# Substitutions in a minibinder against a cytochrome b5 heme-binding domain protein

The target is a cytochrome b5 heme-binding domain-containing protein from Aspergillaceae.

Target sequence: MPTPNNNLDPPRYDPISFEELTQSDGSHPNRPILVAIKGVVFDVSSNPAFAPGGCYHVFAGKDASHAMACSSRNPKDCTAECHDIGDAEQTILDEWFECYRRKYNIVGTVMEGDQDEREDADTEDIF

Starting binder sequence: SMTEEEKVVEKAVKLLKRLKIAYPPEASPKVFEHILKRVLNFSEEELEKRGVPAKDDEEFKKEVKEIIRELKKQ

A model of the two together, with the target as the first chain:
Amino acid sequence: MPTPNNNLDPPRYDPISFEELTQSDGSHPNRPILVAIKGVVFDVSSNPAFAPGGCYHVFAGKDASHAMACSSRNPKDCTAECHDIGDAEQTILDEWFECYRRKYNIVGTVMEGDQDEREDADTEDIF
Amino acid sequence: SMTEEEKVVEKAVKLLKRLKIAYPPEASPKVFEHILKRVLNFSEEELEKRGVPAKDDEEFKKEVKEIIRELKKQ
Repeated sequence: MPTPNNNLDPPRYDPISFEELTQSDGSHPNRPILVAIKGVVFDVSSNPAFAPGGCYHVFAGKDASHAMACSSRNPKDCTAECHDIGDAEQTILDEWFECYRRKYNIVGTVMEGDQDEREDADTEDIF
Repeated sequence: SMTEEEKVVEKAVKLLKRLKIAYPPEASPKVFEHILKRVLNFSEEELEKRGVPAKDDEEFKKEVKEIIRELKKQ
């Protein structure tokens, strides 16, 4: 079982746009580094693995759900799409989520529909 | 001192780091078992891309199978 961080803030579930998530990728010194997993956004700024050059920087500013389920470090796999994963992949994803829940502050949720390609004309981050 | 579980997980972690495969920190032996079973299904080409020469494929998968066996005991 992952070691909990006893200094975590109470979770926040405010909506976070896909644009705000994408900009929180470690390239802006005035922004936290954020990772979305299963629709929940975590502040991972405290862990250097997510900074540029780190082994998990690929997840920074992205929804990592599919990539984590598939044990992938390929940025093309960083999507929220998990409808076709099997039981083993779901178990892996759930473990990633539990590790993050115990270690990092929850700072919001991904706005529903931001990654859907059929949205109205204002959807700039489709594809 | 490290437990037997921690020793076998450390072996799995070292192997996954060499292959550049993502894994949850401090995950259970069962999670590592799932990930390593997928490594056994990698093609020769996929293993070469990850730094395992084709000539070493059989010995490498033998090592993976041994780690899986040890993980199952935990």

Every structure and outcome here is a computational prediction, and none comes from an experiment.

## Round 1: R38->Y

R38->Y makes a far poorer predicted binder than the starting design, which remains the incumbent. From the binder's second helix, R38 forms a salt bridge with target E89, rests against C70, and hydrogen-bonds to S71 and the C70 backbone. With tyrosine, the binder cannot be placed reliably, plausibly because a rigid, neutral ring cannot reproduce that polar network.

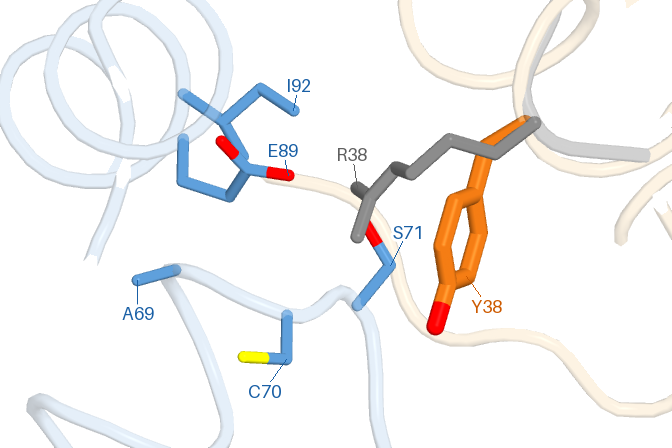
R38->Y, overlaid on the earlier design's pose, with the old side chain gray, the new one orange, and target residues including C70, S71 and E89 blue. Each close-up shows one of several predicted models, with close polar atoms joined by dashes; the discussion ignores those that don't recur across predictions.

## Round 2: I35->H

I35->H is far inferior by the score and is dropped. Binder I35, also on the second helix, makes a hydrophobic contact with target I92. The variant has no dependable docking geometry, so its contacts are unknown, but a polar imidazole is probably a poor partner for that aliphatic side chain.

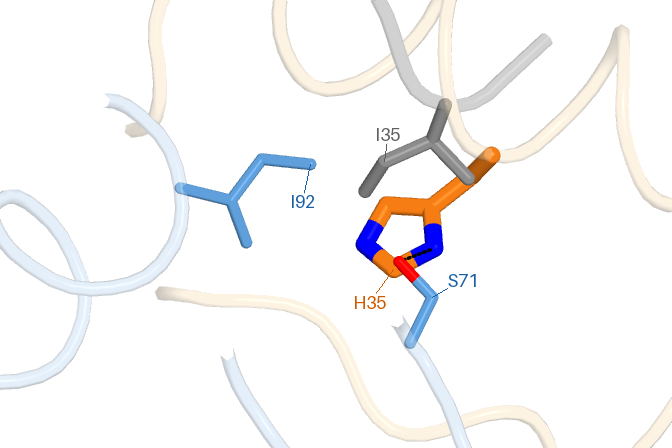
I35->H beside target S71 and I92.

## Round 3: E26->R

With E26->R, the design is a much poorer predicted binder, and the incumbent stands. E26 lies in a binder loop and pairs with target K103 through a salt bridge. Arginine would put a positive charge near that lysine, which may be why no convincing complex emerges.

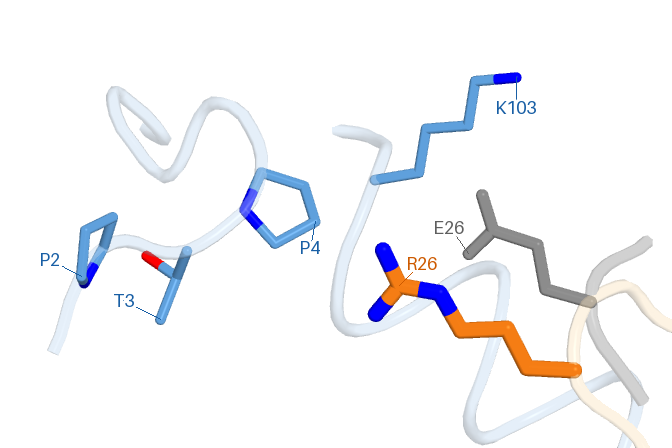
E26->R with target P2, T3, P4 and K103.

## Round 4: R38->V

By the score, R38->V is far inferior to the incumbent. Valine is short and has no side-chain charge or hydrogen-bond donor to replace the arginine's links to target C70, S71 and E89. The binder's placement becomes uncertain, consistent with the loss of an anchor.

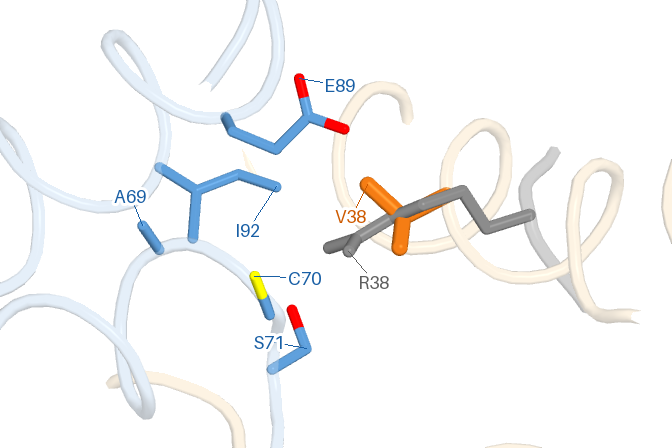
R38->V near target C70, S71 and E89.

## Round 5: R38->E

R38->E gives a much poorer predicted binder, so the arginine stays. The salt bridge to target E89 would give way to a meeting of negative charges. Repulsion is a reasonable explanation, although the variant yields no trustworthy complex in which to check it.

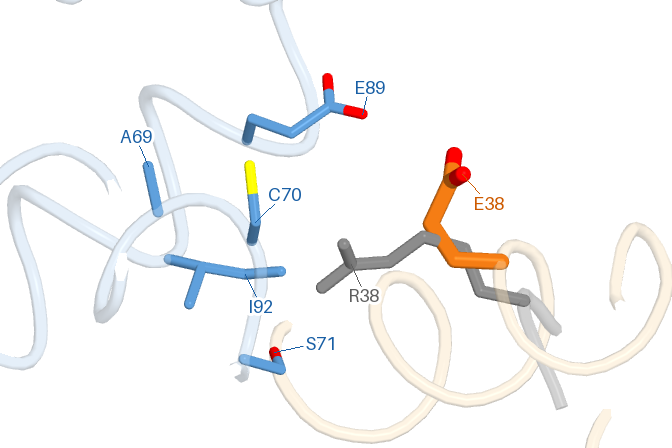
R38->E alongside target C70, S71 and E89.

## Round 6: P24->M

P24->M proves far inferior by the score and is set aside. P24, in the binder loop, nestles against target E95 and W96, whereas the methionine variant has no well-defined position on the target. Proline both offers a compact nonpolar surface and restricts the backbone, so a flexible replacement may cost the loop its fit and its shape together.

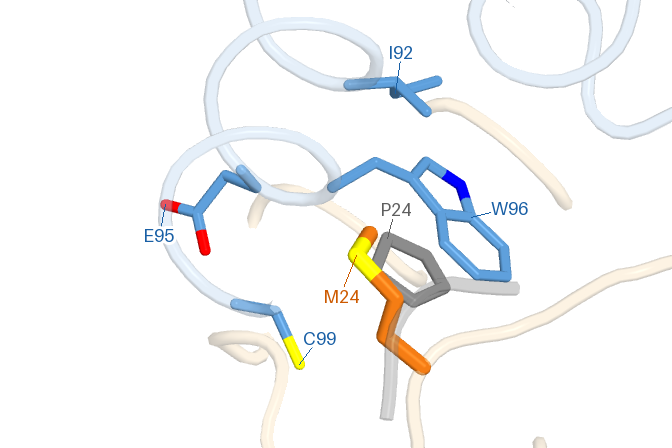
P24->M with target I92, E95, W96 and C99.

## Round 7: I21->V

I21->V produces a better predicted binder and becomes the incumbent. This binder loop position only grazes target S71 and R73, whether it holds isoleucine or the smaller valine. Elsewhere, binder R38 loses its hydrogen bond to target S71. The contacts do not explain the gain.

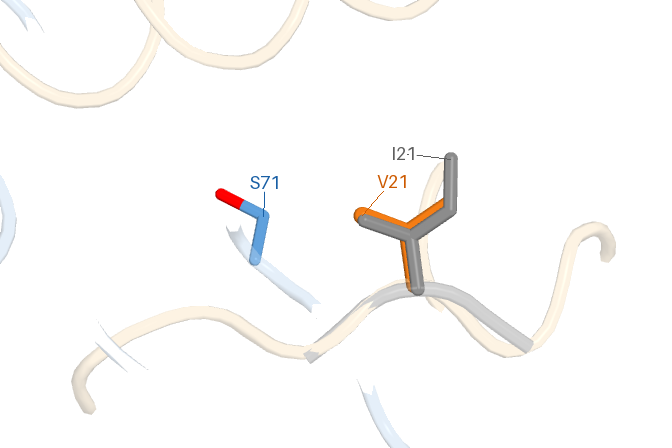
I21->V next to target S71.

## Round 8: E26->L

Added to the V21 incumbent, E26->L is far inferior by the score. In this incumbent's model, binder E26 lies against target P2, though the K103 salt bridge of the starting design is not seen. Leucine finds no lasting contact, and the backbone hydrogen bond from binder S28 to target E95 disappears. Taken with round 3, this suggests that the site prefers an acidic side chain to a basic or hydrophobic one.

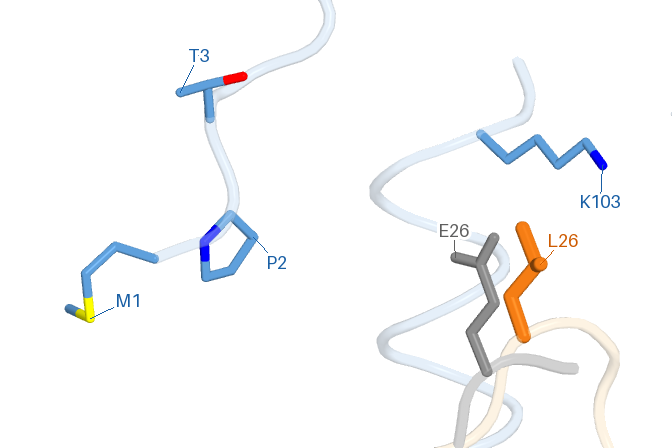
E26->L with target M1, P2, T3 and K103.

## Round 9: H34->L

H34->L is superior by the score, and the new incumbent carries both V21 and L34. From the binder's second helix, histidine and leucine touch the same target residues: A88, T91 and I92. The likely difference is chemical fit, since the methyl and other aliphatic groups of this patch should suit leucine better than a polar ring.

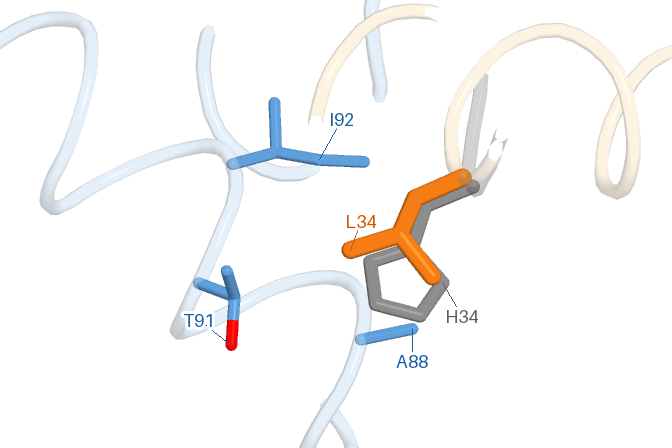
H34->L beside target A88, T91 and I92.

## Round 10: R38->K

R38->K comes out about level by the score, so the incumbent keeps its arginine. Lysine preserves the salt bridge with target E89 and still leans on C70, but gives up the hydrogen bond to the C70 backbone and the close packing against E89. A positive charge on a long side chain therefore seems to matter more than arginine's additional hydrogen bonding.

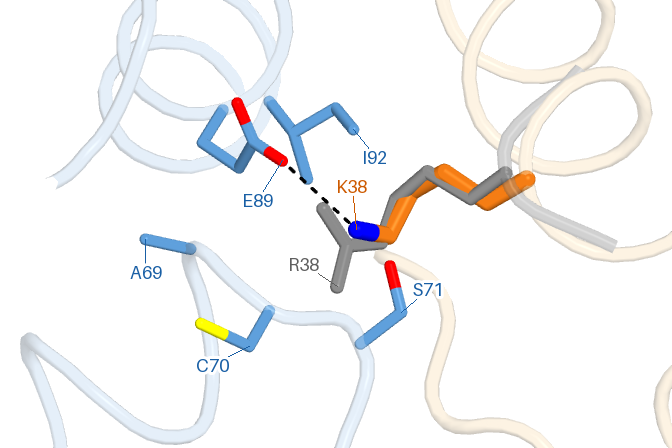
R38->K near target C70, S71 and E89.

## Round 11: I35->K

The I35->K variant is a far poorer predicted binder than the incumbent. Isoleucine supplies nonpolar contact with target I92, and with lysine the model settles on no credible arrangement of the chains. The cost of pulling a charged group out of water and toward a hydrophobic surface may be responsible.

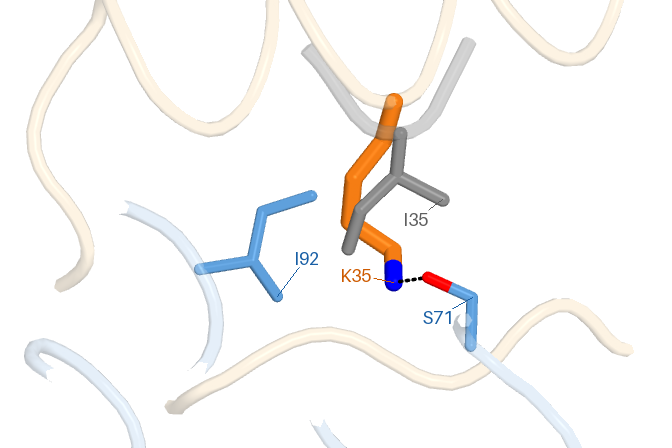
I35->K with target S71 and I92.

## Round 12: R38->Y

R38->Y, now made alongside V21 and L34, is inferior by the score and is not kept. Tyrosine hydrogen-bonds to target E89, but the salt bridge and the contacts with C70 are gone, while binder A22 picks up contact with target R73. A neutral hydrogen bond appears to be an incomplete replacement for the charge pair.

The penalty is milder than in round 1. Perhaps the rest of the interface now holds the binder in place better, though the roles of V21 and L34 in this cannot be separated.

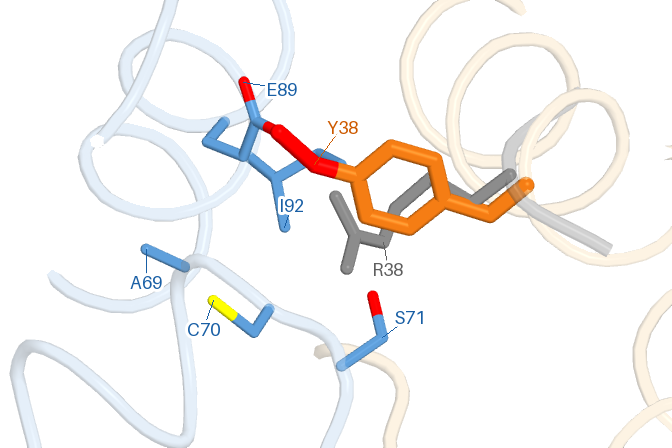
R38->Y alongside target C70, S71 and E89.

## Round 13: A22->Y

A22->Y leaves the design a much poorer predicted binder. A22, in the binder loop, tucks against target S71, S72 and W96, and its backbone hydrogen-bonds to that of S71. Tyrosine loses that bond, instead touching target Y56, V58, F59, R73 and W96 and hydrogen-bonding to R73 and the C55 backbone. Binder P25 also gains contact with target P2 and C99.

However, binder S28 loses its hydrogen bond to target E95, and binder V31 comes away from target I92. The bulky ring probably shifts the binder's seating, at a cost that the new contacts do not repay.

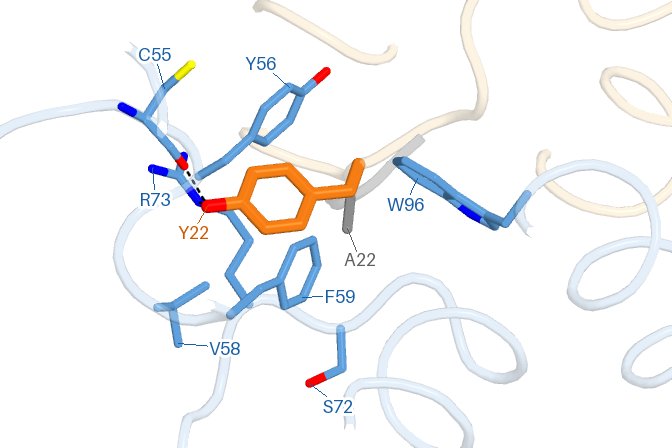
A22->Y among target C55, Y56, V58, F59, R73 and W96.

## Round 14: A22->M

A22->M is inferior by the score, so alanine stays. Methionine keeps contact with target S71, S72 and W96 and extends to F59 and R73, but the backbone hydrogen bond with S71 is lost. As with tyrosine, binder S28 loses its bond to target E95 and binder V31 its contact with target I92. Size looks like the shared problem, and methionine's flexibility may explain its smaller penalty.

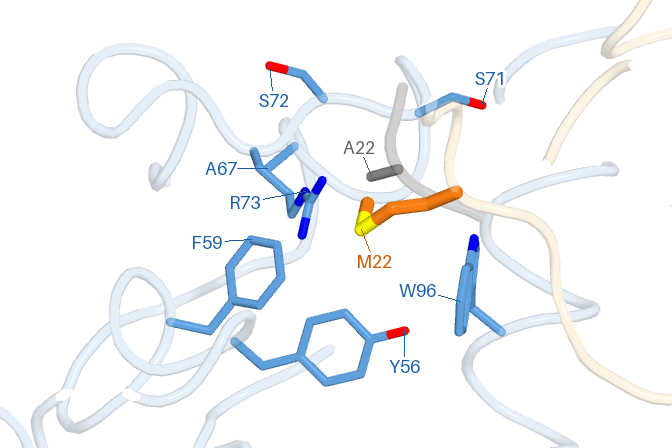
A22->M among target F59, S71, S72, R73 and W96.

## Round 15: I35->L

I35->L results in a far poorer predicted binder. Leucine still meets target I92, and binder R38 gains hydrogen bonds to target S71 and the A69 backbone. Yet the links from binder S28 to target E95 and from binder V31 to target I92 both vanish.

Polarity could account for the histidine and lysine results, but not this one. Together, the substitutions suggest that the site depends on isoleucine's beta-branched shape as well as its hydrophobicity.

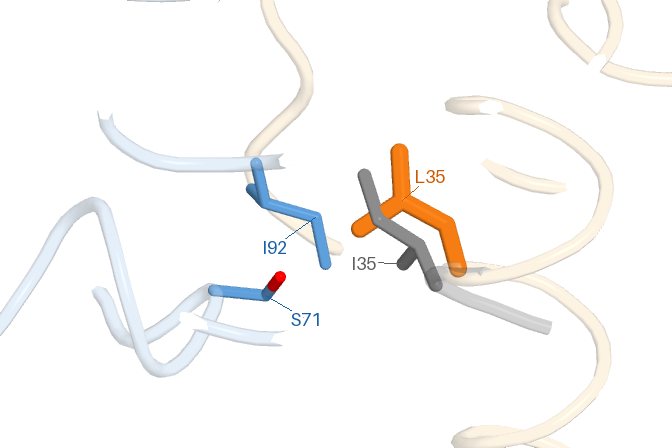
I35->L next to target S71 and I92.

## Round 16: A27->L

By the score, A27->L is far inferior, and the incumbent is unchanged. Binder A27 sits in the loop against target E95, which the larger leucine only brushes. Binder Y23 gains a backbone hydrogen bond to target Y56, while binder S28 loses its own to E95. A small side chain may be what lets this stretch of loop lie close to the target helix.

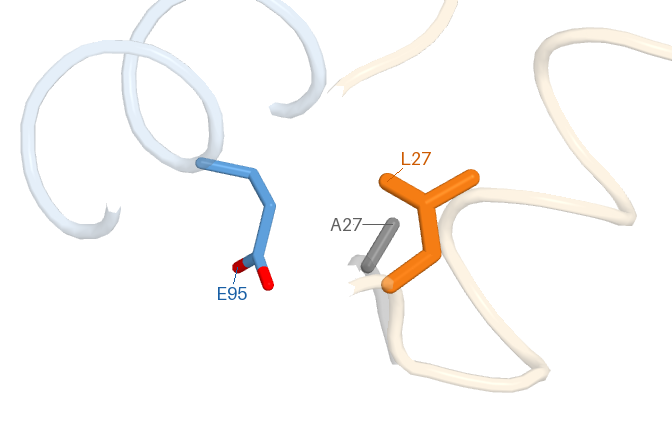
A27->L beside target E95.

## The resulting design

The best design overall is the incumbent from round 9, carrying I21->V and H34->L. It is a far better predicted binder than the starting design, and its interface is modelled with confidence.

Final binder sequence: SMTEEEKVVEKAVKLLKRLKVAYPPEASPKVFELILKRVLNFSEEELEKRGVPAKDDEEFKKEVKEIIRELKKQ

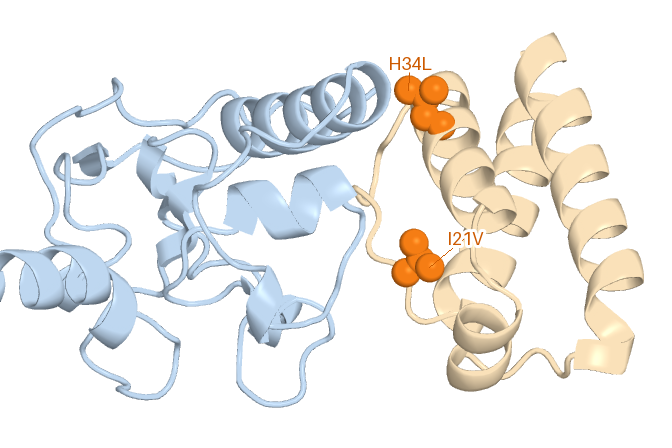
The whole final complex, with the target pale blue, the binder pale orange, and the side chains changed by I21->V and H34->L as orange spheres.

## What this target wants from a binder

On the binder's second helix, the predictions favor aliphatic side chains over the target patch of A88, T91 and I92. That means leucine at 34 and isoleucine at 35, with V31 staying in touch with target I92. At binder position 38 they favor arginine or lysine to pair with target E89.

In the binder loop, they favor compact residues: A22 against target S71 and W96, P24 against E95 and W96, and A27 against E95. Glutamate is preferred at binder position 26, near target P2 and K103. Valine is preferred to isoleucine at 21, for reasons that remain unclear.

The predictions disfavor reversing or removing the charge at 26 or 38, adding bulk at 22, 24 or 27, and replacing I35, even with leucine. They also favor preserving the backbone hydrogen bond from binder S28 to target E95: every variant seen to lose it is a poorer predicted binder, whatever contacts it gains elsewhere.